Q: The target is a HEPN domain-containing protein: MSPLERFKRPDAKNAQSLIEASKKEIEFTIKIKQTEESATTIIRNVYESFRMLGDALLVLKGIESHDHLRPIKELLKLKVSTTRPIGTIENLRQLRHNLNYYGYRPKLSEALDAIEIAKSCFNPLFQEIVKQIDNRN

The starting design is a 68-residue minibinder: SREQLERHRAALRKLEEMREGHREKLRRGEGLSEADAERIRQMIADYDEIIPIIEEFIADVEEELRRQ

Where do they meet?

A: The site spans helical target residues from Leu69 to Lys77 and from Ile86 to Gln94, the loop between them, and nearby Asp67 and Tyr101. The binder's second helix lies across it, while the first touches target Pro85 and Glu90. All structures and outcomes here are model predictions, unverified by experiment. Each variant is built on and compared with the reference, the best design so far.

Q: What do L15K and I50A do to the starting design?

A: Predicted binding is greatly reduced. In the reference, binder Leu15 in the first helix rests on target Glu90, and Ile50 in the second sits among target Leu69, Lys73, Leu76 and Glu90. The variant has no reliable placement. Lost hydrophobic packing is a plausible cause, but either mutation could be responsible.

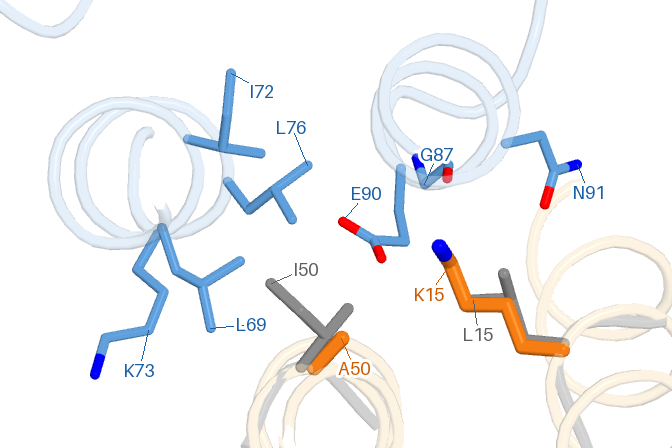
I50A and L15K on the reference pose, with old side chains gray, new ones orange and target residues, including Leu69, Leu76 and Glu90, blue. Dashes in these pictures mark polar contacts in a single prediction; the text goes by what most predictions agree on, which may be fewer bonds.

Q: How about F57N with V61L?

A: Predicted affinity increases, and this becomes the reference. Binder Phe57 lies against target Lys79, whereas Asn57 hydrogen-bonds to that lysine and to the backbone of target Leu76. A small amide may suit this spot, where a target helix gives way to a loop. Neither valine nor leucine at binder position 61 makes steady contact, though that mutation may still contribute. Elsewhere, binder Arg7 gains a hydrogen bond to the backbone of target Thr83.

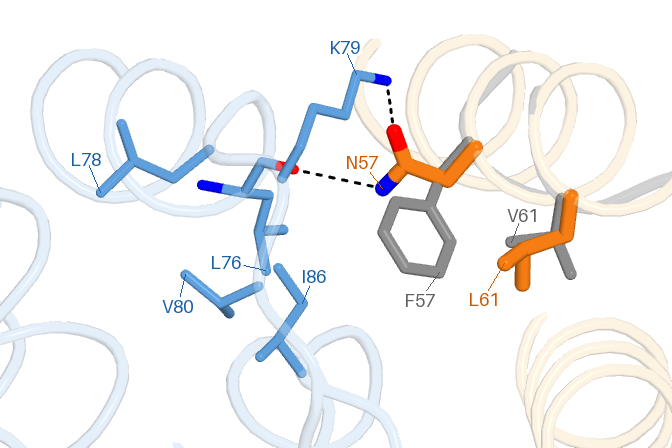
F57N and V61L beside target Leu76, Lys79 and Val80.

Q: What follows from L15R and R39L?

A: The variant is much less likely to bind, by the model, and its position is uncertain. It replaces binder Leu15, which touches target Glu90, and Arg39, which lies against and hydrogen-bonds to target Tyr101. Leucine's side chain cannot supply that bond, and placing arginine near a glutamate does not guarantee a useful salt bridge.

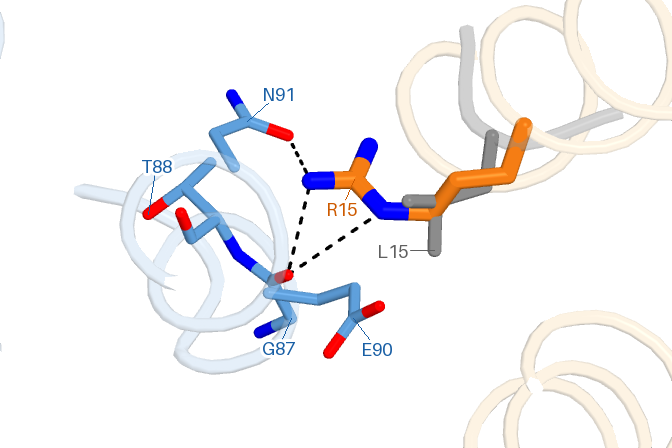
L15R near target Gly87, Glu90 and Asn91.

Q: And I53V alone?

A: It gives a far poorer predicted binder. Binder Ile53 nestles against target Lys73, Leu76 and Lys77, and with valine no convincing complex emerges. Valine is just one carbon smaller, suggesting that reach toward the leucine and the lysines' hydrocarbon stems matters.

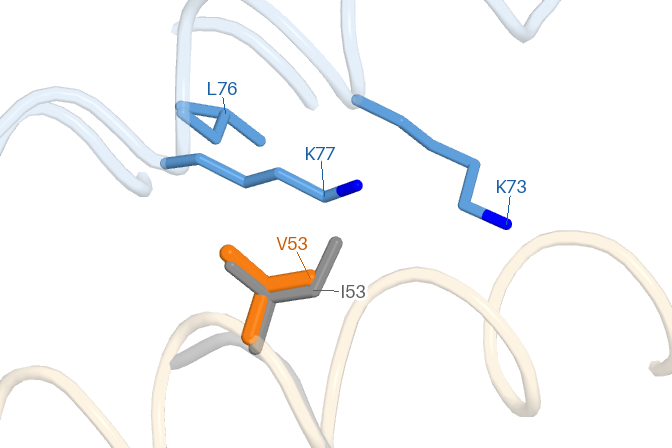
I53V facing target Lys73, Leu76 and Lys77.

Q: What if I50L accompanies I53V?

A: Predicted affinity decreases sharply. The binder's two isoleucines, a helical turn apart, share target Lys73 and Leu76, and the model cannot place the variant reliably. Since I53V is already damaging, this shows only that Leu50 does not rescue it.

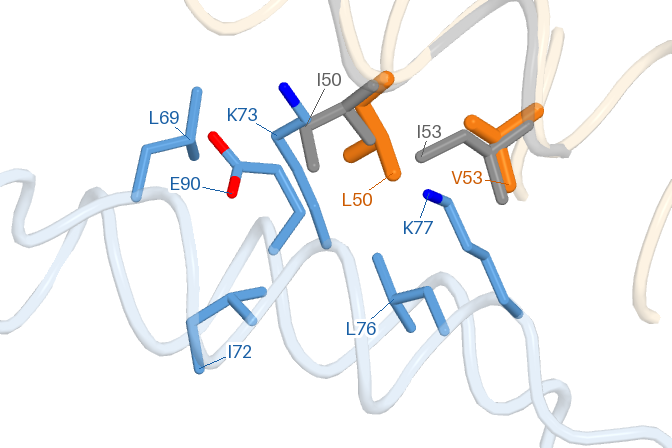
I50L and I53V on the reference pose, by target Leu69, Lys73, Leu76 and Lys77.

Q: How do E49R and I50P fare?

A: Predicted binding is strongly reduced, with no dependable arrangement of the pair. Binder Glu49 touches target Leu69 and forms a salt bridge with Lys73, which arginine would be expected to repel. Proline removes Ile50's bulk and tends to disrupt helices. Either could explain the result.

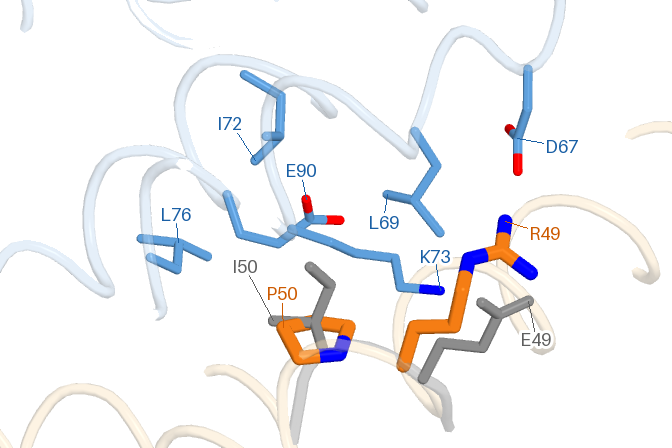
E49R and I50P on the reference pose, near target Asp67, Leu69 and Lys73.

Q: What about R7S with Y47I?

A: Predicted binding is greatly improved, and both mutations carry forward. Binder Arg7 contacts target Pro85 and the Thr83 backbone; Ser7 instead sits against target Ser81 and hydrogen-bonds to Thr82's backbone and side chain. The short serine may let the first helix settle closer to this loop. Binder Tyr47 rests on target Glu90 and Gln94, which Ile47 only grazes, while binder His22 gains a hydrogen bond to Gln94. The two mutations' contributions cannot be separated.

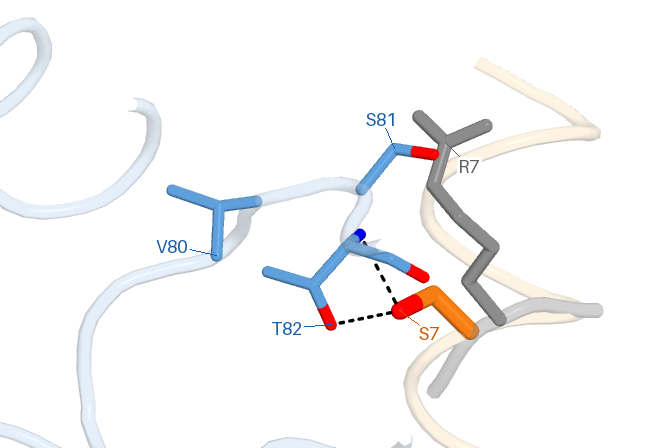
R7S by target Val80, Ser81 and Thr82, with the old binder laid onto the new pose.

Q: What happens with R39Y and I53A?

A: This is a much poorer predicted binder. Binder Arg39 only brushes target Asn98 in the reference, whereas Tyr39 lies against target His97 and Tyr101 and hydrogen-bonds to His97. Binder Leu15, Met43 and Ile54 also gain contacts. However, Ala53 touches target Leu76 in place of Ile53's Lys73 and Lys77. Given I53V, shrinking this side chain probably outweighs the additions.

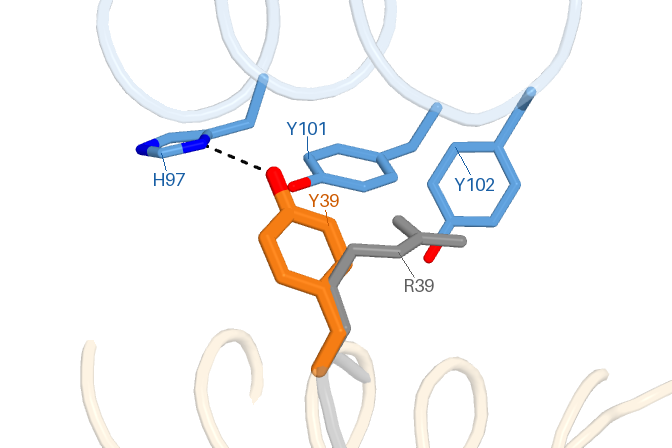
R39Y by target His97, Tyr101 and Tyr102, with the old binder laid onto the new pose.

Q: And R39Y with I53R?

A: By the model, binding is far less likely, and no clear pose emerges. Arginine would bring positive charge to where binder Ile53 meets target Lys73 and Lys77. That is a plausible cause, though R39Y is not assessed alone.

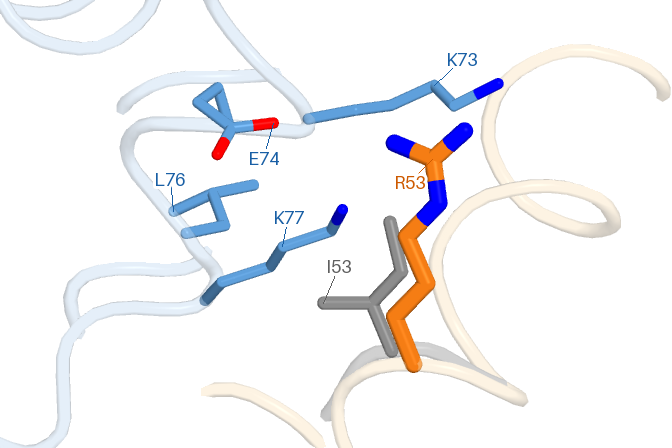
I53R on the reference pose, beside target Lys73, Glu74, Leu76 and Lys77.

Q: What does L61Y do?

A: Predicted affinity decreases. In the current reference, binder Leu61 leans on target Lys79. Tyrosine trades that for a hydrogen bond to the backbone of target Val80, and binder Gln4 picks up target Ser81. The nonpolar contact with the lysine seems to be worth more.

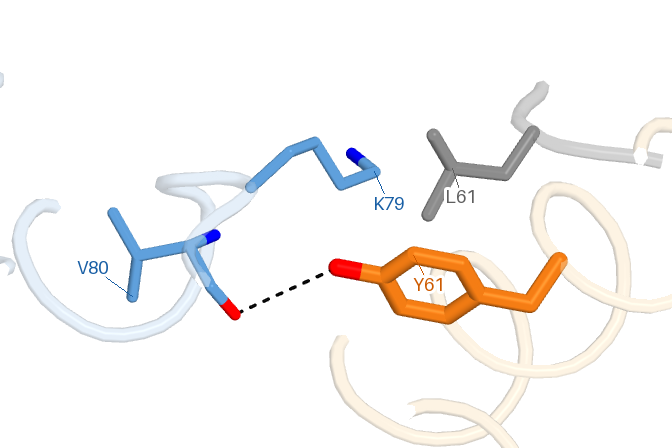
L61Y next to target Lys79 and Val80.

Q: How does M43A compare?

A: It makes a better predicted binder and becomes the reference. Binder Met43, in the second helix, contacts target Gln94 through both packing and a backbone hydrogen bond. Alanine keeps only the bond. The contacts do not explain the gain, though alanine's strong helix preference might contribute.

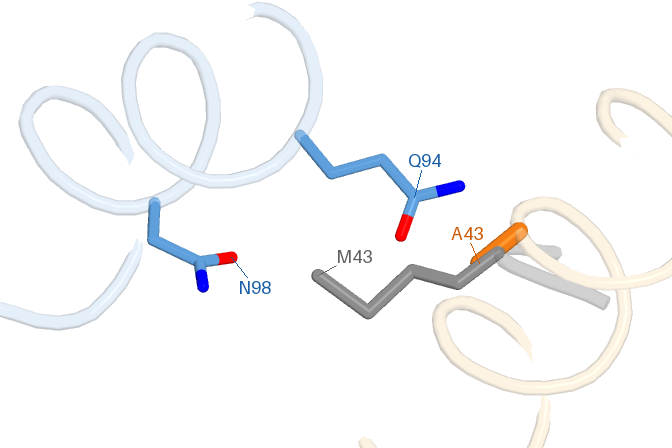
M43A near target Gln94 and Asn98.

Q: What comes of S7W and H8S together?

A: Predicted binding is much reduced. Binder Trp7 lies on target Arg84 and Pro85, giving up Ser7's hydrogen bonds to Thr82. Binder His8 contacts target Lys79 and bonds to the Val80 backbone, whereas Ser8 scarcely reaches Pro85. The binder shifts: its second helix gains some packing, but Gln4 and Ala10 lose their loop contacts. This suggests that hydrogen bonds to the loop help set the pose.

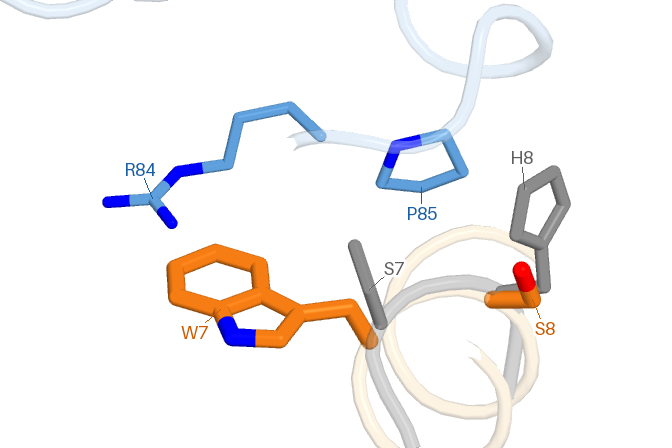
S7W and H8S by target Arg84 and Pro85, with the old binder laid onto the new pose.

Q: What about A11E with E49R?

A: Predicted affinity decreases steeply, and the model finds no trustworthy placement. Binder Ala11 sits against target Ile86, an awkward neighbor for a larger, charged glutamate. Arg49 might relieve Glu49's repulsion from target Asp67, but forfeits its salt bridge with Lys73. Either mutation may be at fault.

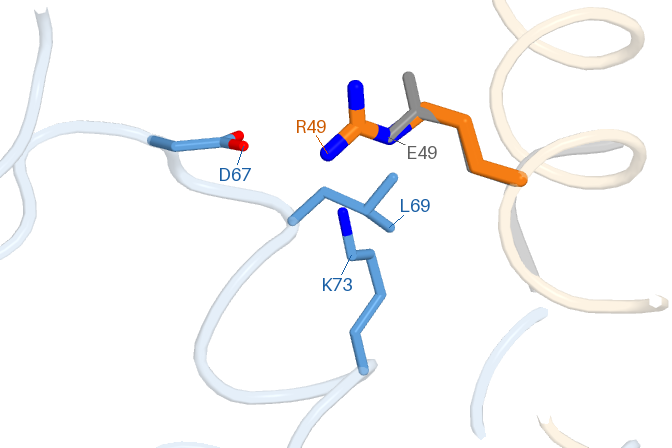
E49R on the reference pose, facing target Asp67, Leu69 and Lys73.

Q: What does I50H do by itself?

A: The model makes it far less likely to bind. Binder Ile50 fits against target Leu69, Leu76 and Glu90, and with histidine the complex is unresolved. A flat, polar ring probably fits poorly between the leucines.

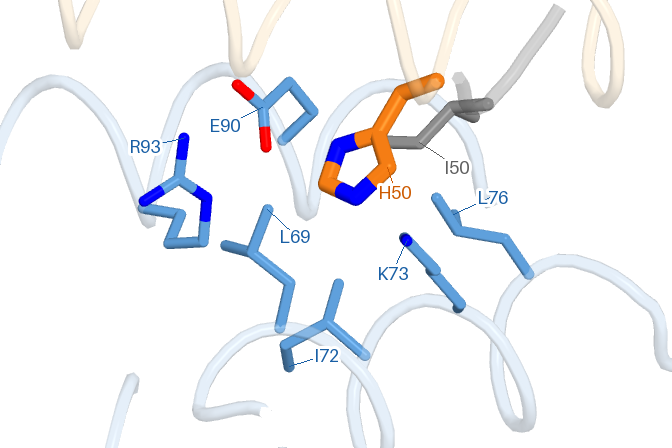
I50H among target Leu69, Ile72, Leu76 and Glu90.

Q: And I50K?

A: Predicted binding is again greatly reduced, without a credible pose. Lysine could in principle pair with target Glu90, but burying its charge beside the target leucines that Ile50 covers probably costs more.

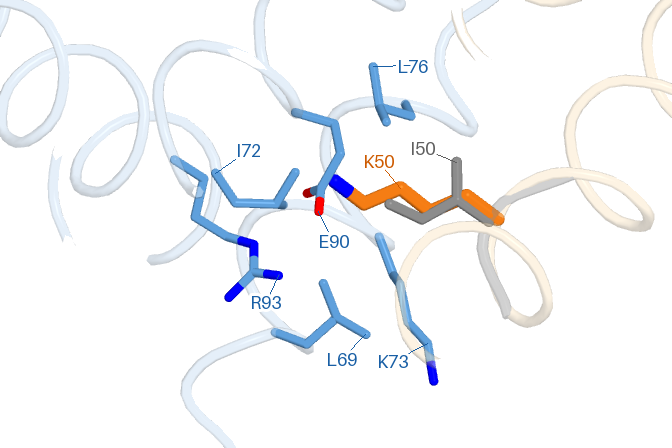
I50K on the reference pose, among target Leu69, Leu76, Glu90 and Arg93.

Q: How do L15M and L61M turn out?

A: The variant is a poorer predicted binder. Binder Met15 keeps Leu15's contact with target Glu90 but loses Gly87, and Met61 lacks Leu61's steady hold on target Lys79. Packing also disappears between binder Ala11 and target Ile86, and between binder Asp60 and Lys79. Flexible methionine may fill one or both positions less snugly.

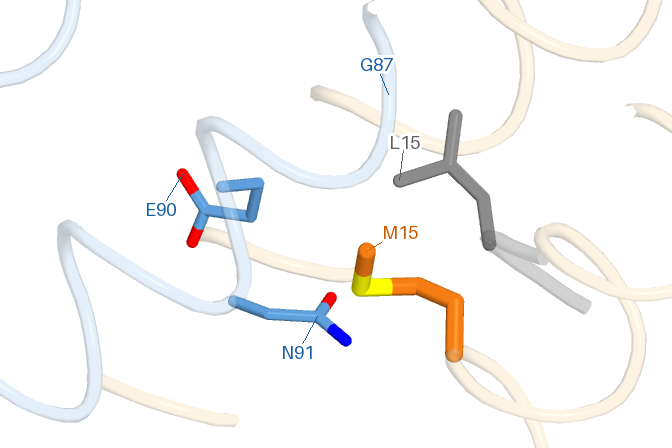
L15M beside target Gly87, Glu90 and Asn91.

Q: What is the effect of I53E?

A: There is a large decrease in predicted affinity. Binder Ile53 rests on target Lys73 and Lys77, yet glutamate forms a salt bridge with neither and touches Leu76 instead. Binder His8 also loses its bond to target Val80, and Ala11 its contact with target Ile86. The lysines appear to act here as a nonpolar surface.

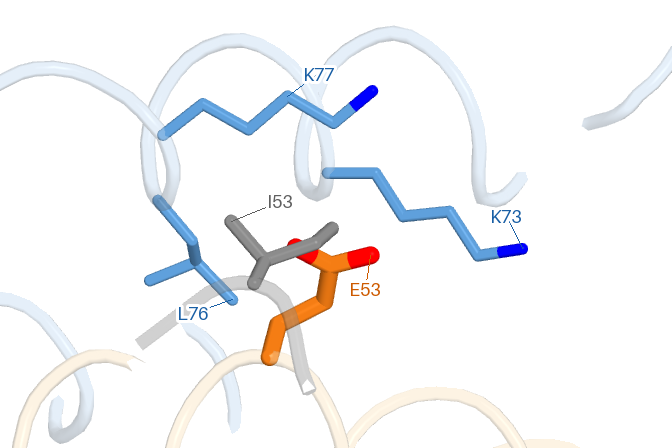
I53E facing target Lys73, Leu76 and Lys77.

Q: And K14F?

A: Predicted binding is improved, and the mutation is kept. Binder Lys14, in the first helix, touches target Thr88, while phenylalanine spreads over Gly87, Thr88 and Asn91. Glycine leaves the helix surface exposed, which may suit a flat ring. Binder His8 and Met18 gain contacts with target Ile86 and Gln94, respectively, although binder Gln4 and Ala11 lose some packing and Asn57 loses a bond to the backbone of target Lys77.

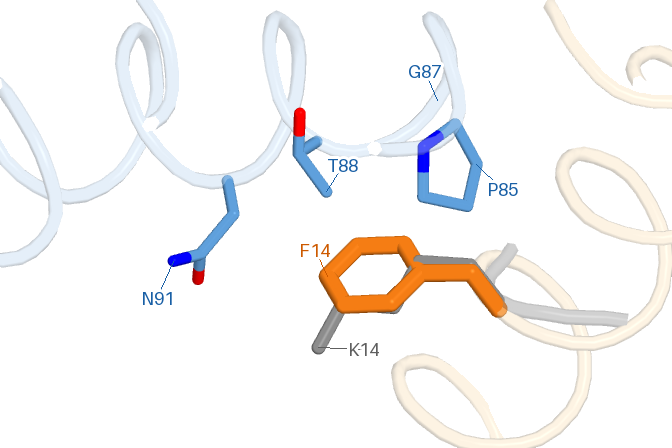
K14F by target Pro85, Gly87, Thr88 and Asn91.

Q: Which design ranks highest overall?

A: The one carrying R7S, K14F, M43A, Y47I, F57N and V61L. It is a far better predicted binder than the start, with a confidently modelled interface.

Its sequence is: SREQLESHRAALRFLEEMREGHREKLRRGEGLSEADAERIRQAIADIDEIIPIIEENIADLEEELRRQ

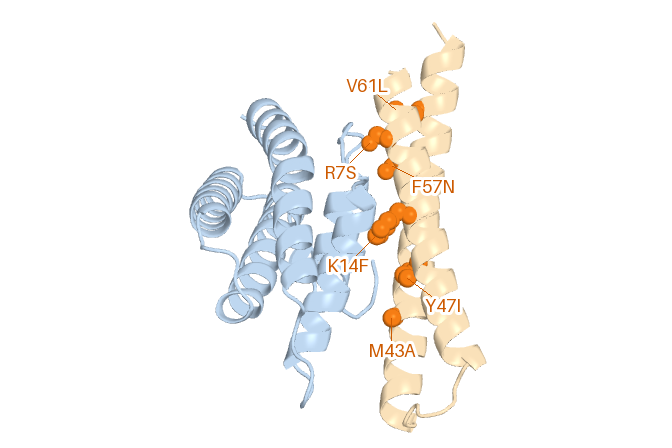
The final complex, with the target pale blue, the binder pale orange and side chains that differ from the start as orange spheres.

Q: What does this target want from a binder?

A: The predictions favor a hydrophobic center of binder Ile50 and Ile53, covering target Leu69, Leu76 and the stems of Lys73 and Lys77. Histidine or lysine at 50, and glutamate or even valine at 53, each carry a heavy predicted cost. Around this center, the best design keeps acidic Asp46, Glu49 and Asp60 paired with target Arg93, Lys73 and Lys79, respectively.

In and beside the target loop, the favored designs offer polar side chains that hydrogen-bond to the backbone: Gln4, Ser7, His8 and Asn57. The predictions also prefer an aromatic ring to lysine at binder position 14, alanine to methionine at 43, and leucine to tyrosine at 61. Leu15 looks worth keeping, although its evidence, like that for positions 7, 8, 49 and 57, comes only from paired mutations.

The model argues against shrinking or charging the center, and against trading close nonpolar packing for a possible salt bridge or hydrogen bond.